# Side-chain swaps in a minibinder for a DUF1488 family protein

Our target was a DUF1488 family protein from Rhizobiaceae.

Target sequence: MAGTPCPEFDWRIDLDALVFEHRASGSRCFVHRLAFRSLTGEPSPSRETCIDWFNAHHDAFTAAAAAKAARGVSAGNAFNLNSRDIRRGSRP

Starting binder sequence: MSLEEKVKKKLLKHKDELAKVGIDIEKDKLTVEKDEEDVLTLRIFKEGMKYPINIIVDKLTGKAHVLSENPPAKEALKKILSGNLFN

Predicted complex (target, then binder):
């Protein structure tokens, strides 16, 4: 079965974070390298490792963004996703 | 003294510098967004702010990282929070 397309993303070197847009809400979501450290278990994950993990698990990031946007916990059109948000977005 | 209290103390010590970049540390809300075993995430929020400022503290190294799309605020906070917060 064809998977859901991975959302477009960028790596913001100035923020040390991955940035992607959550299409349904139009919000930009930021995931800091330290969230990836928690998710991957690597003590110092490279940018490439973080991106590879994002690509492999992109459905969890999209689900996390949707859940966080639905709760209305962010002010404005942009918000941070931490490792717990991502874990909650994971599906069996 | 908690890492949250250490961050607040450093920000308060430099309140005039923060005011120059639009952060009123006495009035703007500084809250704990997430407190994990290895990462502390704090927010600075004021009404009308399109993107709240996140301060992400690495509990393993004591170093703070600033996530902000306001460059003057980001640079000021990075400078104020530079170094090791454990000391």
């Amino acid at each position: 079965m064809a998977g859901t397309p991975c959302p477009e993303f960028d790596w913001r070197i100035d923020l040390d974070a991955l940035v992607f847009e959550h299409r349904a809400s139009g919000s930009r979501c930021f995931v800091h390298r330290l969230a990836f450290r928690s998710l991957t278990g690597e003590p110092s994950p490279s940018r490439e490792t973080c991106i590879d993990w994002f690509n492999a698990h992109h459905d969890a990031f999209t689900a996390a963004a949707a859940a966080k946007a639905a709760r209305g916990v962010s002010a404005g059109n942009a918000f941070n996703l931490n490792s717990r948000d991502i874990r909650r977005g994971s599906r069996p | 003294m908690s890492l949250e209290e250490k961050v607040k103390k450093k920000l308060l010590k430099h309140k005039d510098e923060l005011a120059k970049v639009g952060i009123d540390i006495e009035k703007d809300k500084l809250t704990v967004e997430k407190d994990e075993e290895d990462v502390l995430t704090l927010r600075i929020f004021k009404e009308g702010m399109k993107y709240p400022i996140n301060i992400i503290v690495d509990k393993l190294t004591g170093k703070a990282h600033v996530l902000s799309e306001n460059p003057p605020a980001k640079e000021a906070l990075k400078k104020i929070l530079s170094g090791n917060l454990f000391n």

Every structure here was computed, and every verdict on binding was drawn from those models without any measurement.

## 1. Lysine in place of Leu67

Let's begin with lysine in place of the binder's Leu67, a large predicted loss against the template, meaning the best design so far, here the starting sequence. The leucine, on strand 4, had rested against the target's Leu15. With lysine, the binder could not be placed reliably, perhaps because a charge suited that greasy contact poorly.

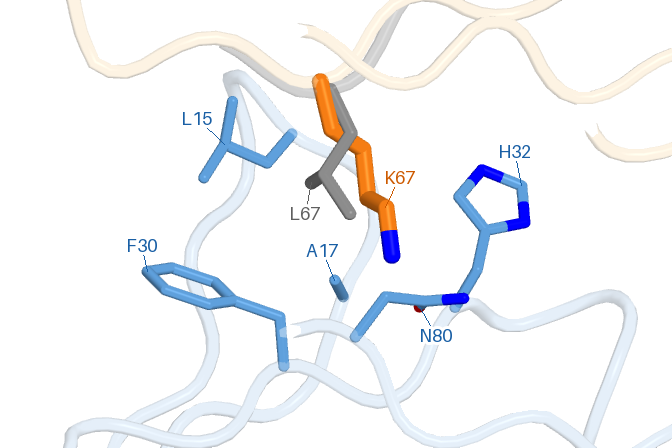
Lysine (orange) in place of Leu67 (gray), overlaid on the template's pose, with target Leu15, Phe30 and His32 in blue. These views use one predicted model apiece and draw its polar contacts as dashes; the text follows the consensus of the predictions, so the two can differ.

## 2. Isoleucine in place of Glu33

Isoleucine in place of Glu33, on the binder's first strand, ranked far lower. The glutamate had formed a salt bridge with target Lys68. A hydrocarbon cannot supply that pairing, which may be why no convincing complex emerged.

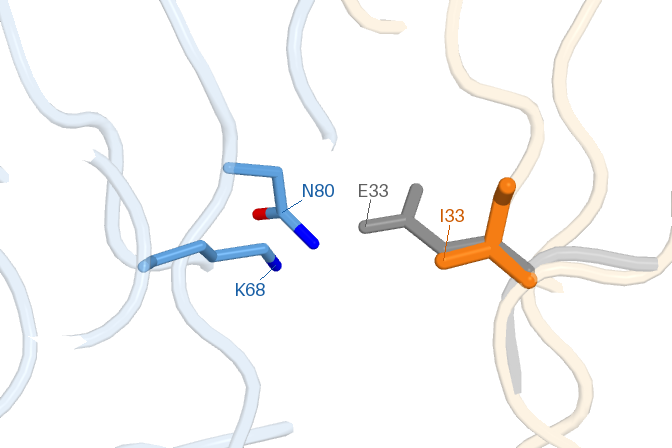
Isoleucine in place of Glu33, overlaid on the template near target Lys68 and Asn80.

## 3. Isoleucine in place of Asp58

On strand 3, isoleucine in place of Asp58 brought a predicted loss. The aspartate had done two jobs, touching target Leu34 and pairing with target Arg37. Isoleucine could in principle do only the first, and this design's position on the target was uncertain.

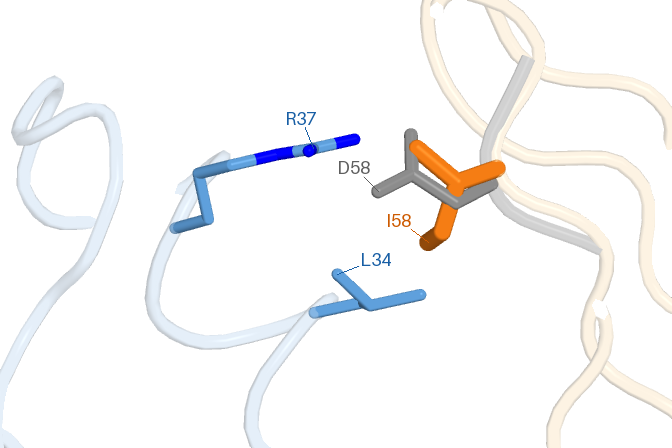
Isoleucine in place of Asp58, superimposed on the template beside target Leu34 and Arg37.

## 4. Leucine in place of Glu69

A large predicted loss followed with leucine in place of Glu69. From a binder loop, the glutamate had bridged to the target's Arg12 and Arg28 while leaning on its Phe30. No dependable arrangement remained, suggesting that extra hydrophobicity could not repay two salt bridges.

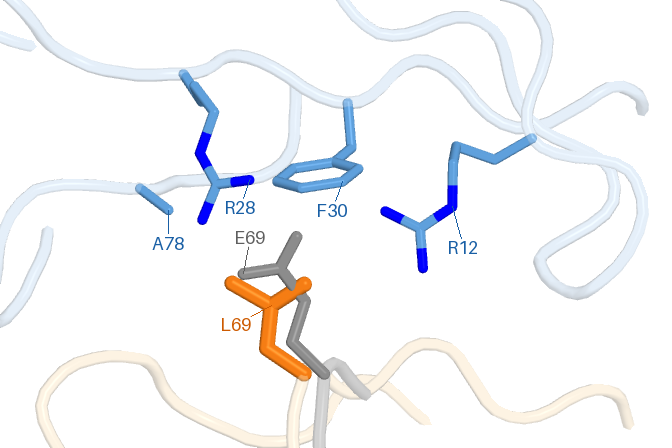
Leucine in place of Glu69, laid over the template with target Arg12, Arg28 and Phe30.

## 5. Glutamine in place of His65

With glutamine in place of His65, the design ranked far below the template. This strand 4 histidine had lain against target His32, and without it the docking was unresolved. Glutamine is also polar, so the flat ring may have been what mattered.

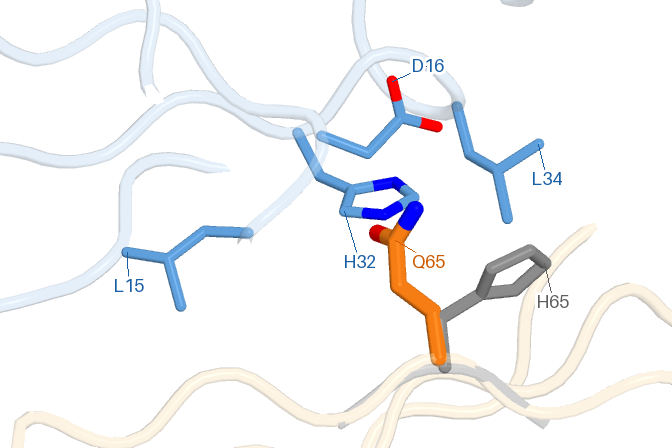
Glutamine in place of His65, in the template's pose near target Leu15 and His32.

## 6. Asparagine in place of Asp58

Asparagine in place of Asp58 gave a large predicted loss. Notice how little changed: the shape that had met target Leu34 was nearly intact, but the charge facing target Arg37 was gone. The binder had no secure placement, which pointed to the salt bridge as the likely need.

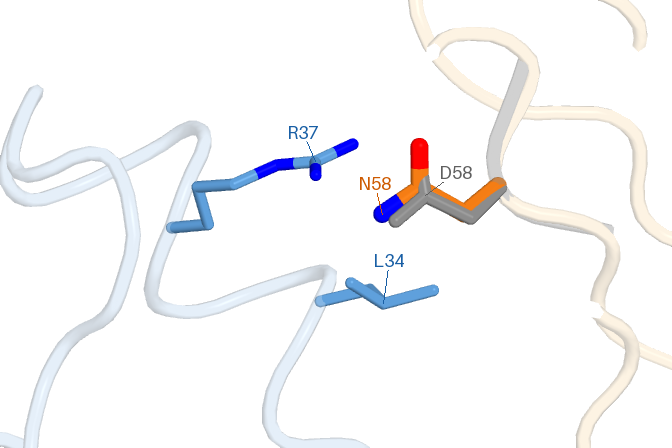
Asparagine in place of Asp58, overlaid on the template beside target Leu34 and Arg37.

## 7. Serine in place of Asp58

Serine in place of Asp58 ranked lower and yielded no trustworthy complex. Like isoleucine and asparagine, it removed the negative charge opposite target Arg37, a plausible common cause. The contacts did not explain why asparagine, the closest mimic, fared worst.

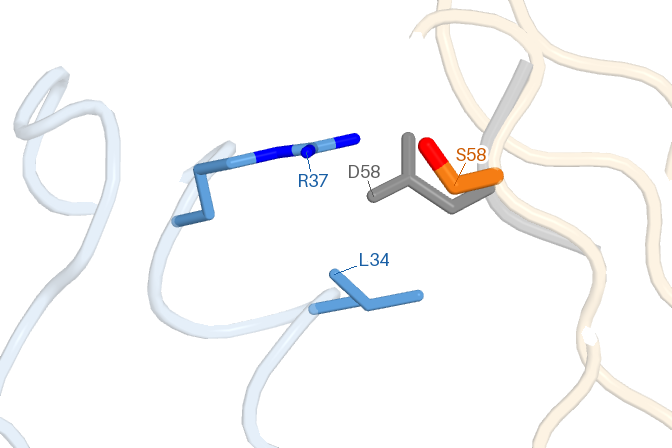
Serine in place of Asp58, laid over the template with target Leu34 and Arg37.

## 8. Tryptophan in place of Asp38

Next came tryptophan in place of the binder's Asp38, a predicted loss. This loop aspartate had held target Arg37 through a salt bridge and a backbone hydrogen bond, and had also hydrogen-bonded to target Ser38. A bulky neutral ring probably matched that polar network badly, and the binding mode became unclear.

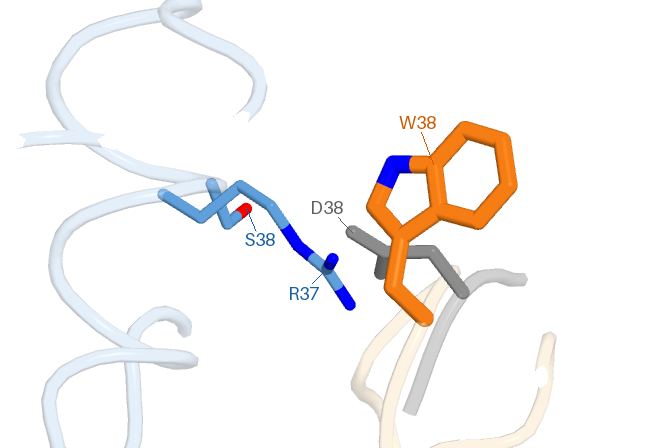
Tryptophan in place of Asp38, with target Arg37 and Ser38.

## 9. Glutamate in place of Asp38

What about glutamate in place of Asp38? It ranked lower, with no well-defined docking. The charge was preserved and the side chain grew by just one carbon, so the bonds to target Arg37 and Ser38 seemed to depend on aspartate's shorter reach.

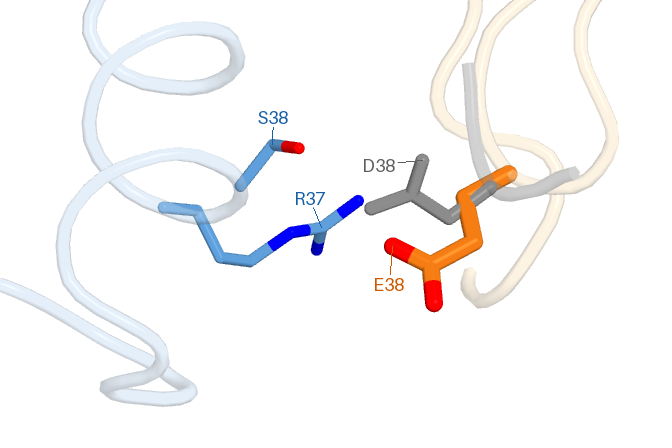
Glutamate in place of Asp38, beside target Arg37 and Ser38.

## 10. Asparagine in place of Ile56

Putting asparagine in place of Ile56 caused a large predicted loss. The isoleucine, on strand 3, had nestled against target His32. A polar amide presumably made a poorer cushion for that ring, although the modelled complex was too uncertain to show it.

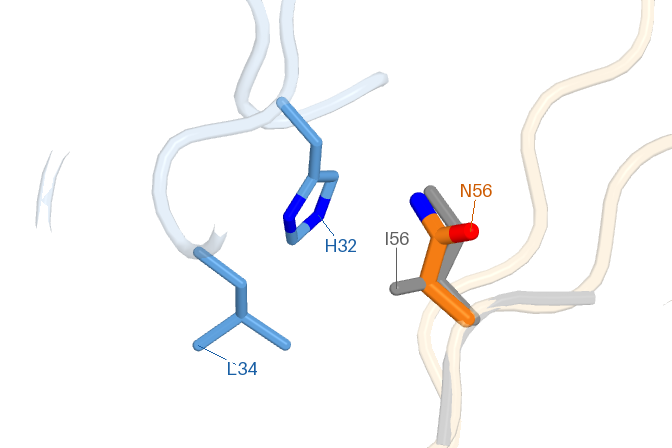
Asparagine in place of Ile56, superimposed on the template near target His32 and Leu34.

## 11. Phenylalanine in place of Thr41

The design with phenylalanine in place of Thr41 ranked lower. On strand 2, the threonine had only grazed target Asn80, so lost contacts explained little. The ring may have lacked room, but there was no reliable pose to check.

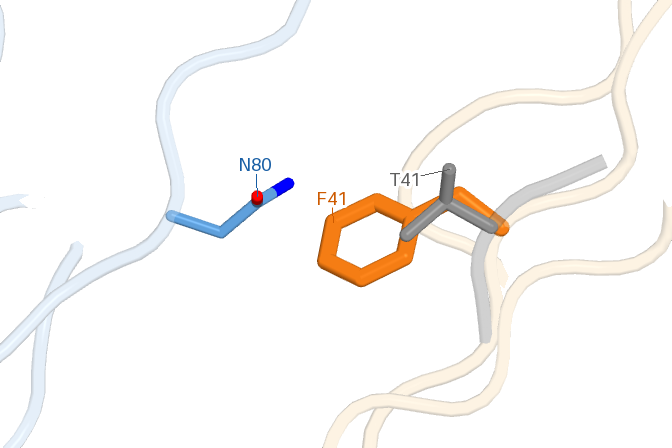
Phenylalanine in place of Thr41, overlaid on the template next to target Asn80.

## 12. Phenylalanine in place of Val39

On the same strand, phenylalanine in place of Val39 produced a predicted loss. Valine had sat against target Leu34, whereas the new design found no clear seat. Both side chains are hydrophobic, so size or shape was the likelier problem.

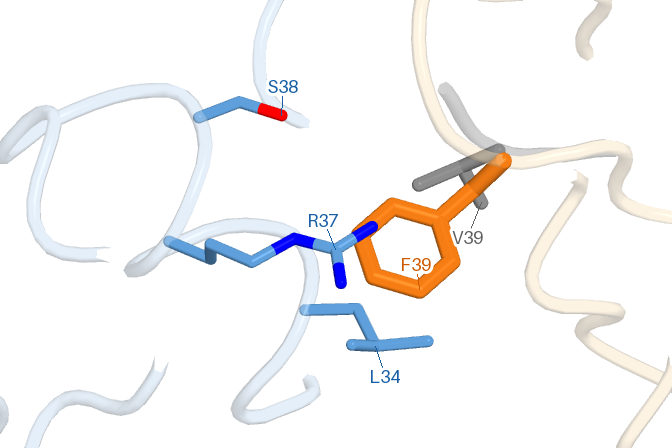
Phenylalanine in place of Val39, in the template's pose with target Leu34, Arg37 and Ser38.

## 13. Arginine in place of His65

Arginine in place of His65 ranked lower and left the binder's placement in doubt. Neither this long cation nor glutamine had stood in for histidine against target His32, consistent with a preference for a compact ring. Our template was still the starting sequence.

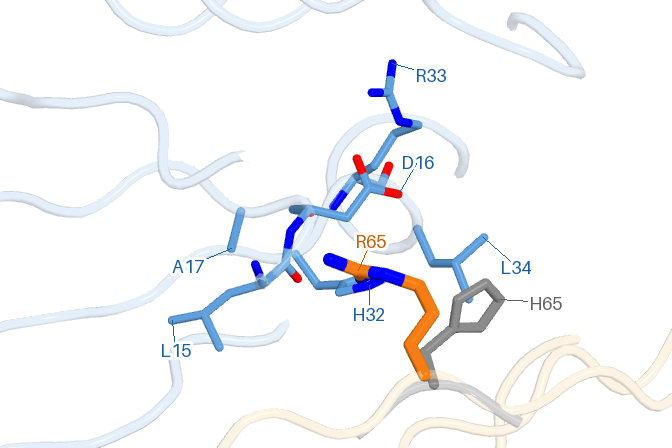
Arginine in place of His65, laid over the template near target Asp16 and His32.

## 14. Tyrosine in place of Lys50

Tyrosine in place of Lys50 delivered a large predicted gain. The lysine, in a binder loop, had touched target Asn77. Tyrosine kept that contact and added target Ala78, with which it also shared a hydrogen bond between backbones.

Next door, binder Tyr51 picked up contacts with target Phe79 and Asn80, including a hydrogen bond to the latter, while binder Leu67 lost target Leu15. Since a backbone and a neighbour were involved, the swap may have helped by reseating the loop along the target's strand. This design became the template.

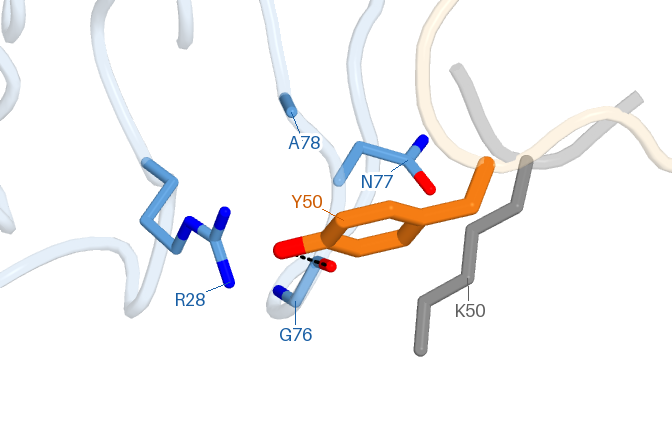
Tyrosine in place of Lys50, with target Arg28, Asn77 and Ala78.

## 15. Phenylalanine in place of Pro52

On the Tyr50 template, phenylalanine in place of Pro52 ranked far lower. The loop proline had merely brushed target Ala78, and the new complex could not be modelled with confidence. Proline restrains a backbone, so the loop may have shifted in this setting, but the contacts alone did not account for the drop.

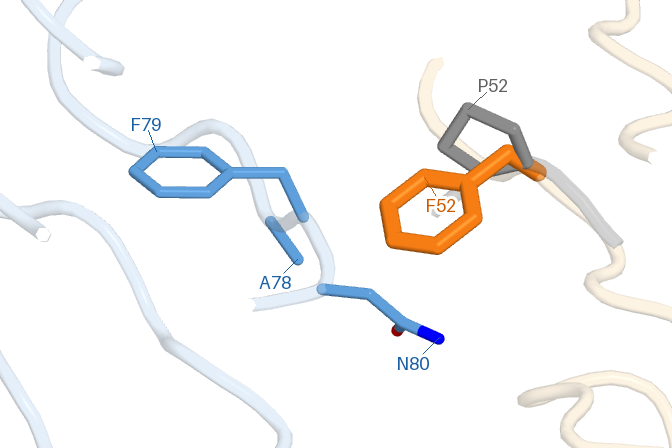
Phenylalanine in place of Pro52, overlaid on the template beside target Ala78, Phe79 and Asn80.

## 16. Serine in place of Lys34

Serine in place of the binder's Lys34 was a predicted gain. On strand 1, the lysine had touched target Asn82 but brought its positive charge close to target Arg84 and Arg88. Serine hydrogen-bonded to that same asparagine and probably relieved the repulsion.

Elsewhere, binder Glu36 gained a salt bridge to target Arg87, and binder Leu67 reached target Phe30. Binder Tyr50 gave up its packing against target Asn77 and Ala78, and binder Tyr51 left target Phe30. The template now carried both Ser34 and Tyr50.

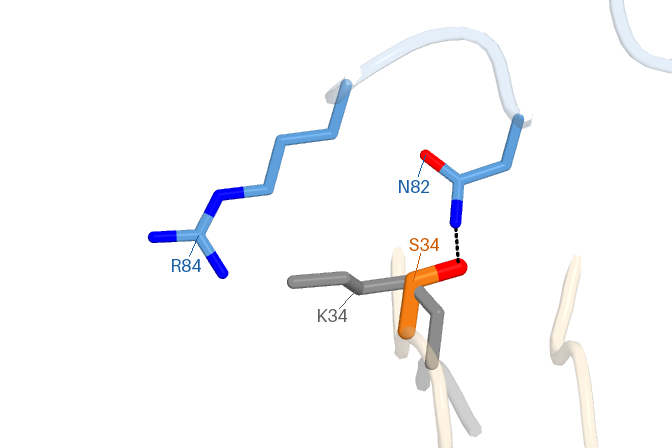
Serine in place of Lys34, near target Asn82 and Arg84.

## 17. Tryptophan in place of Arg43

Tryptophan in place of Arg43 left the ranking essentially unchanged. The strand 2 arginine had hydrogen-bonded to the backbone of target Val73. Tryptophan made no consistent contact, and binder Tyr51 slipped off target Ala78. Apparently neither interaction counted for much, and the template kept its arginine.

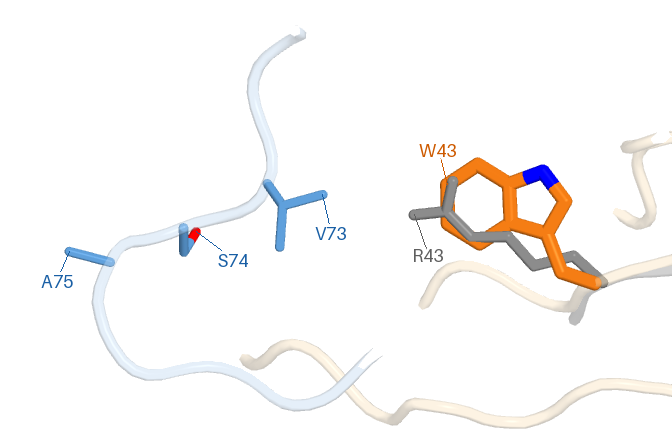
Tryptophan in place of Arg43, with target Val73, Ser74 and Ala75.

## 18. Phenylalanine in place of Pro52

On the template with Ser34 and Tyr50, phenylalanine in place of Pro52 ranked higher. Here the proline had rested on target Ala75 and Ala78, and the new ring lay against target Phe30, Ala78 and Phe79, plausibly profiting from two aromatic partners. Binder Glu36 added target Ser83, and binder Leu67 added target Leu15 and Asn80. Meanwhile, binder Tyr51 lost target Ala78, and binder Glu69 lost its bridge to target Arg12.

Remember that this very swap had been a large predicted loss in design 15. The two templates differed only at binder position 34, so serine there may have let the binder settle in a way that accommodated the ring. Phe52 was carried forward.

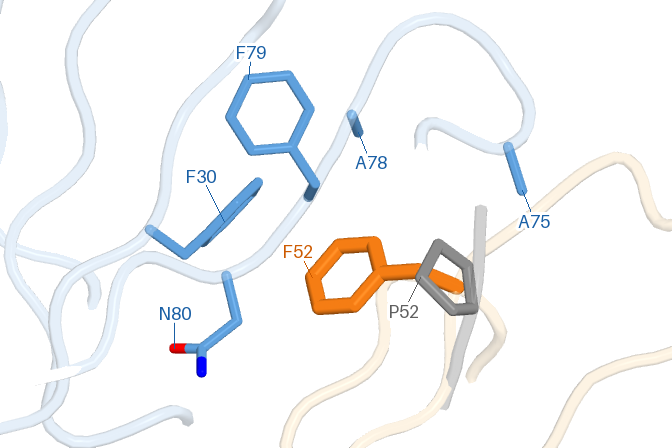
Phenylalanine in place of Pro52, among target Phe30, Ala75, Ala78 and Phe79.

## 19. Tyrosine in place of Phe52

Tyrosine in place of Phe52 came out as a predicted loss. The ring still touched target Ala78 and Phe79 but traded target Phe30 for Asn80. Binder Glu69 regained its bridge to target Arg12, while binder Ile56 lost target Leu34. The added hydroxyl may have drawn the ring out of its hydrophobic niche, and the template kept phenylalanine.

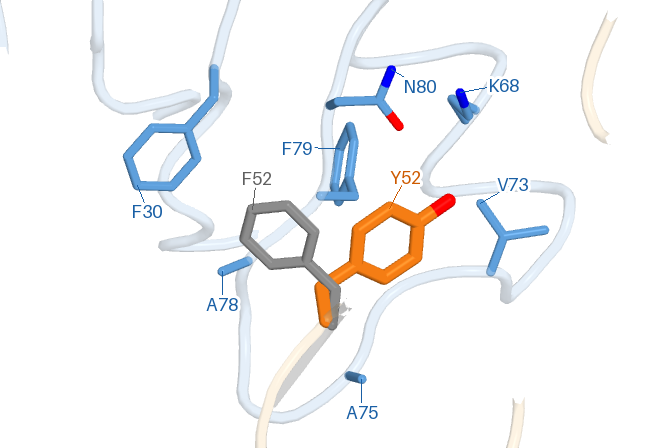
Tyrosine in place of Phe52, with target Phe30, Ala78, Phe79 and Asn80.

## What the predictions favored

The best of the series was design 18, which carried Ser34, Tyr50 and Phe52, had a confidently predicted interface, and ranked far higher than the start.

Final binder sequence: MSLEEKVKKKLLKHKDELAKVGIDIEKDKLTVESDEEDVLTLRIFKEGMYYFINIIVDKLTGKAHVLSENPPAKEALKKILSGNLFN

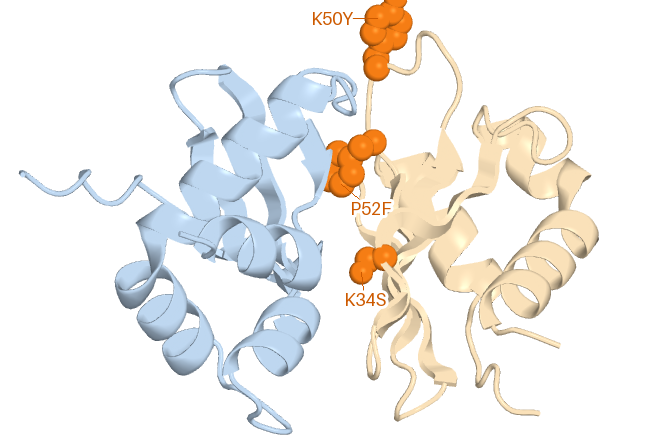
The whole final complex, with the target pale blue, the binder pale orange and the side chains that differ from the start as orange spheres.

So what did this target want? First, the predictions favored acids opposite its basic residues: binder Glu33 at target Lys68, binder Asp38 and Asp58 at target Arg37, and binder Glu69 at target Arg28. Binder Glu36 and Lys74 also formed salt bridges, to target Arg87 and Asp14 respectively, though neither was swapped. At binder position 34, near the target's arginines, small neutral serine was preferred to lysine.

Second, they favored closely fitted packing: binder Val39 on target Leu34, binder Ile56 and His65 on target His32, and binder Leu67 on target Leu15 and Phe30. Once Ser34 was present, binder position 52 did best with phenylalanine against target Phe30 and Phe79. Tyrosine outranked lysine at binder position 50, although it was not among the final design's main contacts, and position 43 tolerated tryptophan.

Finally, the predictions argued against neutralizing the tested acids, lengthening binder Asp38, replacing the ring of binder His65, putting bulky rings at binder positions 39 and 41, or adding polarity at binder positions 52, 56 and 67.